A tryptophan on a β-strand, accompanied by tyrosines and a phenylalanine, marks this site on a Dcp1-like decapping family protein from Helotiales. The binder is a nanobody, and both chains are numbered sequentially. All structures and changes in binding here are computed, not measured.

Target: MTPRKPRQRQNHPGPSQLHQVQASDYDTETPILGPAPPTRTNEELNLSVLRRYHPSIKKITSLAASATMYMFSLESKTWEKLPIEGTLFVCELLPSPTTGAEDHCIVVLNRKGLNNIIHDFSEMNNVEINGEYLYWTVEKSETVGGTPVAKAYGIYIHDDETGTRVANQSEILKNWKKTQATMLDVQTIESMVENHGSGEPQGPQSQIPTSQVEAQGGRRLSITDLFGAR

Starting nanobody: EVQLVESGGGLVQPGGSLRLSCAASGFSFSFSILSWVRQAPGKGLEWIGEINLFGGTNYNPSLKSLVTISRDNSKNTLYLQMNSLRAEDTATYYCTADNFAVSFMGLDALYWGQGTTVTVSS

Predicted starting complex, target first:
């Protein structure tokens, strides 16, 4: 969490590191006495971590201690649990430097592995709440010039006695609608070319580990299965 | 309550074209795989095709060049465009929805419309 200040306390309290920290052009007349916990609030600690993954994060608007991720598999026609479970953050982003449009993101910091979920609301479509789950699709490619691949995600936000699930679901949907309204205004101007690169973009890869070789036990019958259309 | 309501059926001349609509409510349309099925008088059911939640389509190979399935999630509406219609295309046409919301049981959430009748006659 704290960067390993090259000086650190490395040795000890790190007193000489205090001086090197002040190499940020700060004179020593008003030293910061003692390391104020860098966690003056949990929020400041969380922001420092989140900005490592998404530097544009301005502030956290809501969070949930635990959320579990799912992704829809067209092959099995089922929602498959991803090995991604952790703290959910709903975050406001700095405005776009080119359009000034506001945006938000969802972050799930995975406690079960190295891969997190980080999706900007501007890249999310079809955001819906259905019971205990919130769903969305992502259409944007991760790489310039890559082939976009659409993905469908579901999130189960673990509730608590303070109503954390509904609060986060509402925060996500409310701000996603704002982002869509803003994008519609901006995209109306730019989307004079909507028929150029239009269509739901499909990225060639998911930021999510895709380990879908699992057997599809309990698979539902589809219309195709019932009629055997070929 | 779940509803799928087909419309756009009627009498059409051979060689003509027709667009059927299926209006949906009461379930998550965007997170469903949607299909068209038809039944000619006195015959069994024939699958026409499906459209997945990303807009990808699969068609009955014998109908592939004659039909186009599309969806408009903003209107909760599924479409079937049929071209070069023939007498053997006379049937009742049904839309179906296979809803994949995670909160559903593993059992089938397959919904059927009541059908719309298309008659192709010279």

## Trial 1

Q: In the binder's CDR3, Phe100 contacts target Phe72, Lys77, Trp79 and Arg220, while Leu110 meets target Ile223. Would you expect Phe100→Ile/Leu110→Thr to bind more strongly or weakly?

A: Far more strongly, by prediction, making it the incumbent, or running best. In a shifted pose, Ile100 lies against target Phe72 and Trp79, keeping a backbone hydrogen bond to the latter. Thr110 hydrogen-bonds to the target's Ile223 backbone. Either mutation could be responsible.

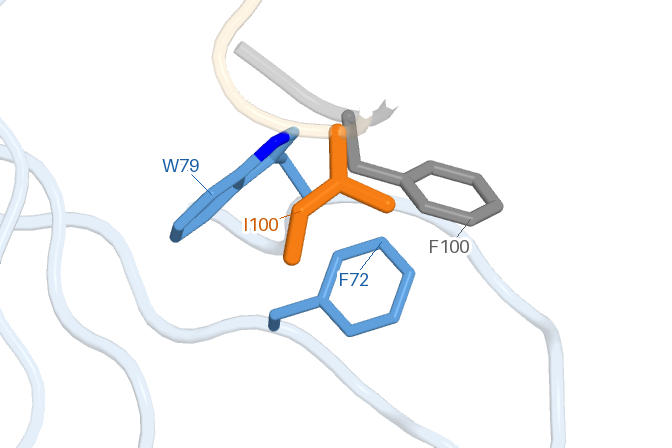
Phe100→Ile by target Phe72 and Trp79, superposed, with the old side chain gray, the new orange and target residues blue. These views use one predicted model apiece and draw its polar contacts as dashes; the text follows the consensus of the predictions, so the two can differ.

## Trial 2

Q: CDR3's Met105 rests on target Tyr70, Trp79 and Tyr133. How would you characterise Met105→Arg?

A: Predicted binding is impaired, so the incumbent stays. The pose shifts and arginine finds no lasting contact, suggesting this aromatic patch prefers an uncharged, hydrophobic partner.

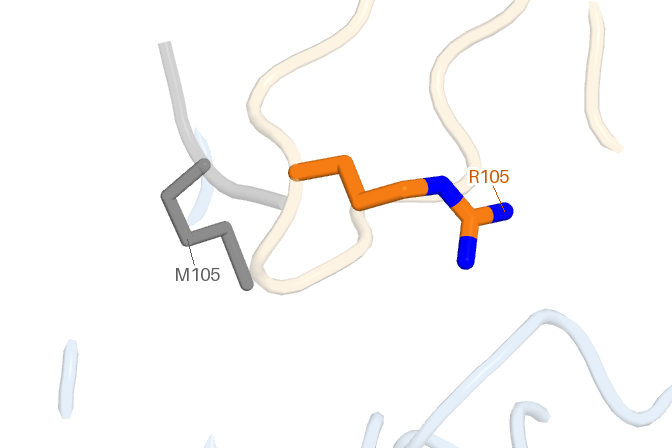
Met105→Arg, with the two binders superposed.

## Trial 3

Q: In CDR3, Asp98 grazes target Ile223 and Phe104 grazes target Tyr133. What does Asp98→Phe/Phe104→Leu do to the complex?

A: It strengthens the modelled complex, and both mutations are kept. In a different pose, Phe98 meets target Phe72, and Leu104 nestles against target Tyr70, Trp79 and Tyr133. Both plausibly add hydrophobic packing, though their effects cannot be separated.

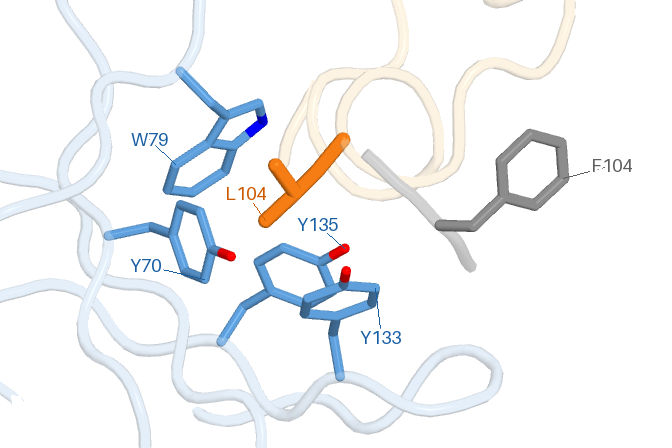
Phe104→Leu, superposed, by target Tyr70, Trp79, Tyr133 and Tyr135.

## Trial 4

Q: CDR1's Ser28 hydrogen-bonds to target Glu128, and CDR2's Asn52 touches target Leu74. Does Ser28→Arg/Asn52→Phe give a stronger or weaker binder?

A: A far weaker one is predicted, and neither mutation is kept. The variant cannot be placed reliably, so contacts offer no explanation. Either larger side chain might crowd the interface.

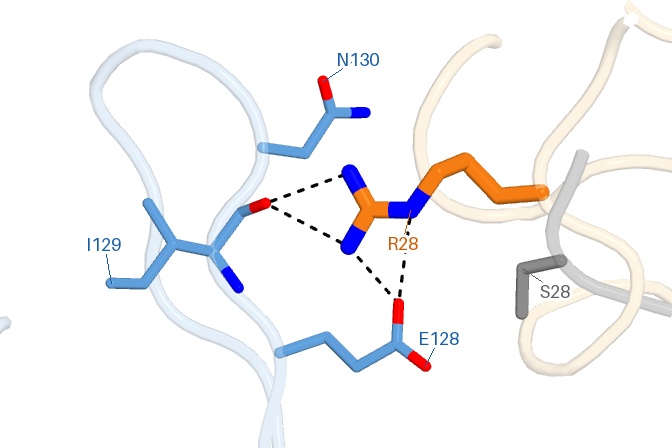
Ser28→Arg by target Glu128, Ile129 and Asn130.

## Trial 5

Q: In CDR2, Glu50 forms a salt bridge with target Lys77, while Phe54 spans target Leu74, Thr137, Ala150, Lys151, Ala152 and Ile223. How does binding fare with Glu50→Asp/Phe54→Leu?

A: It is greatly impaired in the prediction, and the incumbent stands. Asp50 preserves the bridge, but Leu54 reaches only target Ala150. Losing the ring is the likelier cause, although this trial does not isolate it.

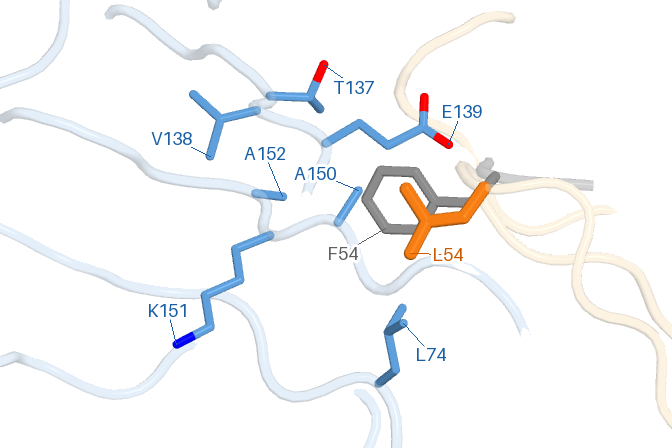
Phe54→Leu by target Leu74, Thr137 and Ala150 to Ala152.

## Trial 6

Q: CDR3's Ala101 touches target Tyr135 and hydrogen-bonds to it through the backbone. What does Ala101→Leu do to the complex's strength?

A: Computed strength rises, giving a new incumbent. Leucine keeps those interactions and also reaches target Glu128 and Asn130, probably covering strand surface that alanine leaves open.

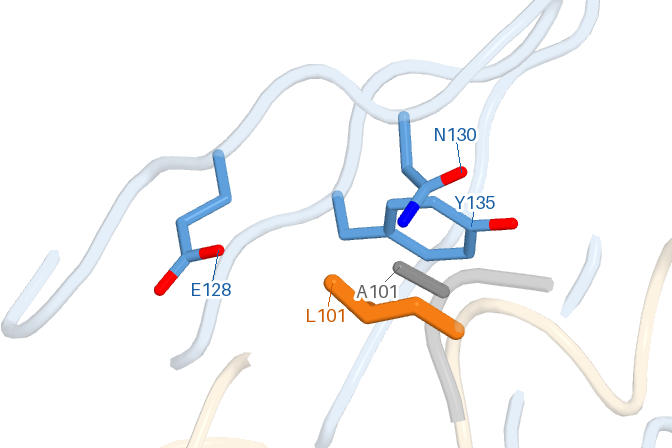
Ala101→Leu by target Glu128, Asn130 and Tyr135.

## Trial 7

Q: Binder Ile100 sits against target Phe72 and Trp79. Would you call Ile100→Leu stronger or weaker?

A: Neither; predicted binding is comparable, and isoleucine stays. The pose shifts, but both contacts and the backbone hydrogen bond survive, so either isomer seems to fit.

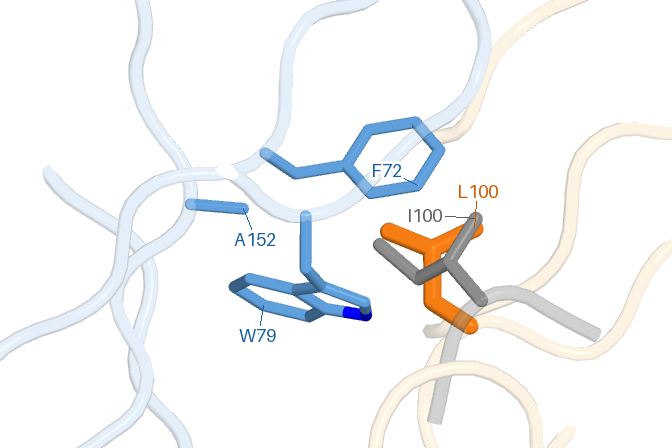
Ile100→Leu by target Phe72, Trp79 and Ala152.

## Trial 8

Q: Binder Asn52 leans on target Leu74. How would you describe binding after Asn52→Ile?

A: Severely impaired, by prediction, so asparagine remains. Ile52 only brushes target Leu74, and in the shifted pose binder Phe54 trades target Leu74, Lys151 and Ala152 for Asn125. Asparagine may help position the loop carrying that ring.

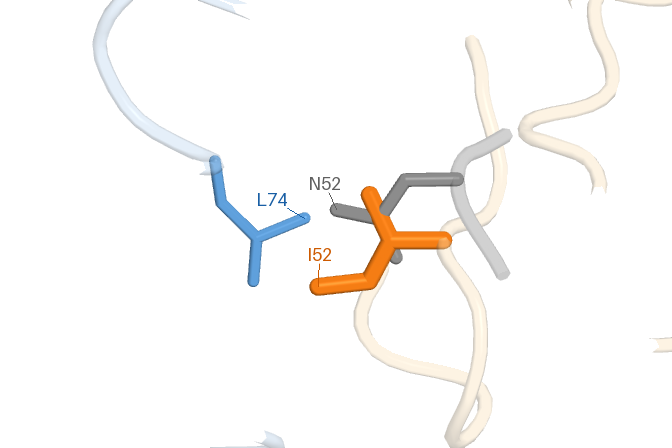
Asn52→Ile by target Leu74.

## Trial 9

Q: CDR1's Phe31 covers target Asn126, Glu128 and Tyr135 to Thr137. Binder Phe54 covers target Leu74, Thr137, Glu139 and Ala150 to Ala152. How does Phe31→Arg/Phe54→Ser affect the complex?

A: It sharply weakens predicted binding and is dropped. No dependable pose emerges. Replacing both rings with polar groups probably removes much packing, with each mutation's share unknown.

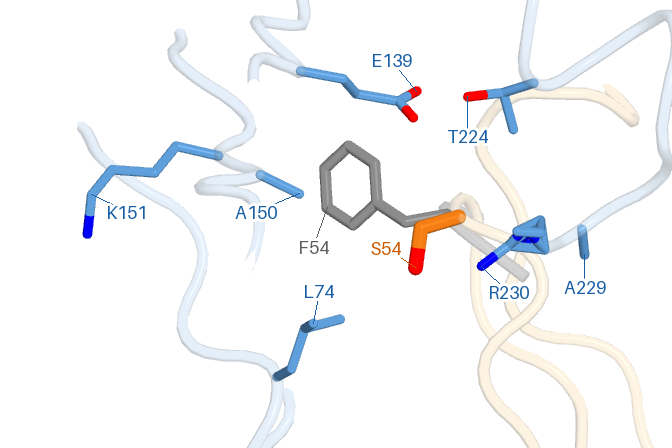
Phe54→Ser, laid onto the earlier pose, by target Leu74, Glu139, Ala150 and Lys151.

## Trial 10

Q: CDR2's Gly56 has no consistent target partner. Is Gly56→Glu a stronger or weaker binder?

A: Neither; expected binding is similar, and glycine stays. The pose shifts and glutamate merely skims target Leu74, presumably remaining mostly in solvent.

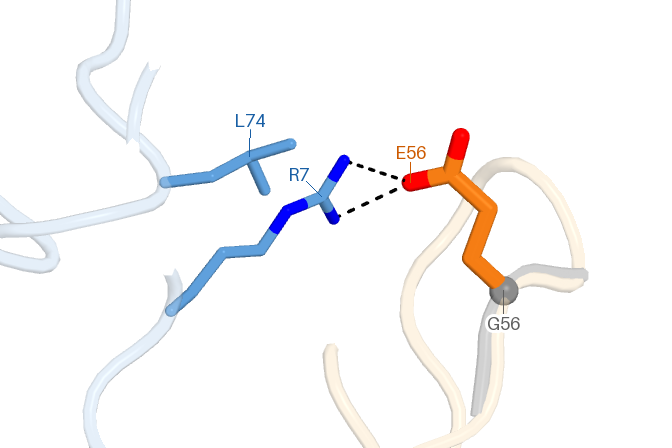
Gly56→Glu, superposed, by target Arg7 and Leu74.

## Trial 11

Q: CDR2's Leu53 lightly touches target Leu74, Thr137 and Ala152. What is the binding outcome of Leu53→Asp?

A: Modelled binding is greatly impaired, and leucine is retained. With no trustworthy pose, the cause is uncertain, but a carboxylate may be costly to bury beside these largely nonpolar neighbours.

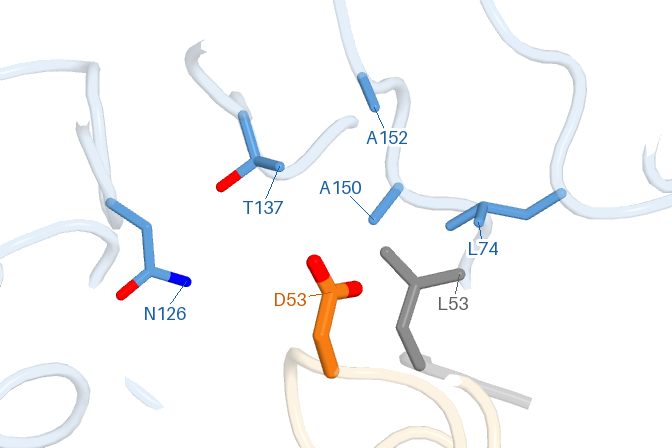
Leu53→Asp by target Leu74, Thr137 and Ala152.

## Trial 12

Q: Binder Leu101 contacts target Glu128, Asn130 and Tyr135, while Leu104 contacts target Tyr70, Trp79, Tyr133 and Tyr135. What does Leu101→Ala/Leu104→Ile do to the complex?

A: It weakens the predicted complex, so both leucines stay. Ile104 keeps the same partners. Ala101 gains a backbone hydrogen bond to target Asn130 but loses Glu128. Trial 6 suggests that shortening position 101 is the likelier cause.

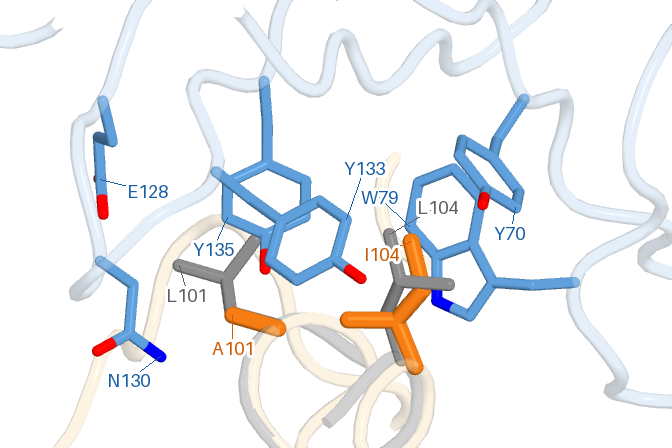
Leu101→Ala/Leu104→Ile by target Tyr70, Trp79, Glu128, Asn130, Tyr133 and Tyr135.

## Trial 13

Q: CDR2's Gly55 makes no stable contact with the target. Would Gly55→Ala bind more strongly or weakly?

A: About equally, as computed, and the incumbent holds. Alanine also lacks a regular partner, so its methyl group apparently adds little.

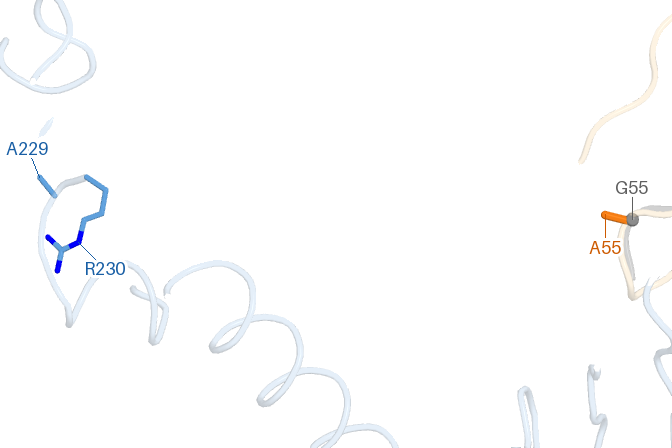
Gly55→Ala by target Ala229 and Arg230.

## Trial 14

Q: Binder Phe54 bridges target Leu74, Thr137, Glu139 and Ala150 to Ala152. How would you characterise Phe54→Val?

A: Predicted binding is heavily impaired, and phenylalanine stays. The pose shifts, bringing binder Ile33 onto target Leu74, while valine retains only target Glu139 and Ala150. Together with the leucine and serine variants, this suggests the patch needs a broad ring.

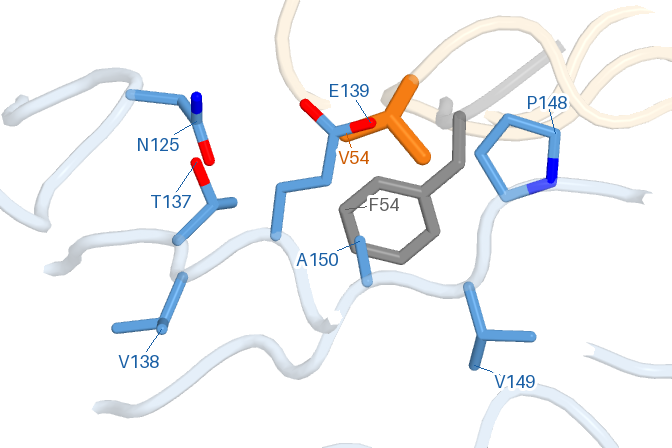
Phe54→Val by target Thr137, Glu139 and Ala150.

## What the target wants

The best design comes from trial 6 and carries Asp98→Phe/Phe100→Ile/Ala101→Leu/Phe104→Leu/Leu110→Thr. It is predicted to bind far better than the start, with a confidently modelled interface.

Final nanobody: EVQLVESGGGLVQPGGSLRLSCAASGFSFSFSILSWVRQAPGKGLEWIGEINLFGGTNYNPSLKSLVTISRDNSKNTLYLQMNSLRAEDTATYYCTAFNILVSLMGLDATYWGQGTTVTVSS

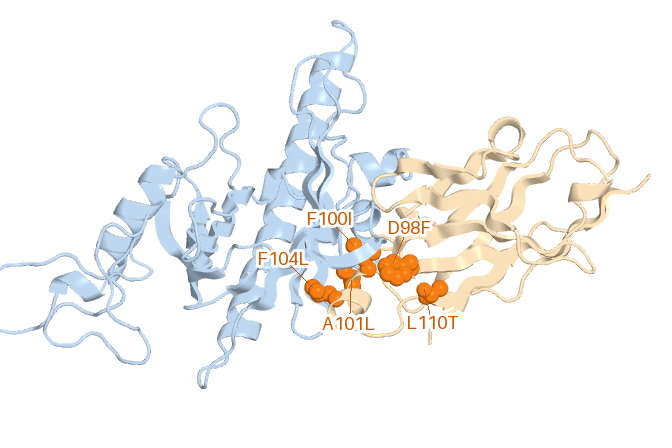
The final complex, with the target pale blue, the binder pale orange and side chains differing from the start as orange spheres.

The predictions favor a hydrophobic CDR3 over the target's aromatic strands. Binder Phe98 and isoleucine or leucine at 100 meet target Phe72, while binder Leu101, Leu104 and Met105 cover the tyrosine-rich surface. Backbone hydrogen bonds from positions 100 and 101 reach target Trp79 and Tyr135.

Elsewhere on the binder, they favor a ring at 54 with Asn52 and Leu53 beside it. The best design also keeps Phe31, serines at 28 and 30 bonding to target Glu128, and an acid at 50 facing target Lys77, though none is tested alone.

The predictions argue against arginine at binder position 105, aspartate at 53, isoleucine at 52, and smaller side chains at 54 or 101. Positions 55 and 56 tolerate the mutations tried without benefiting.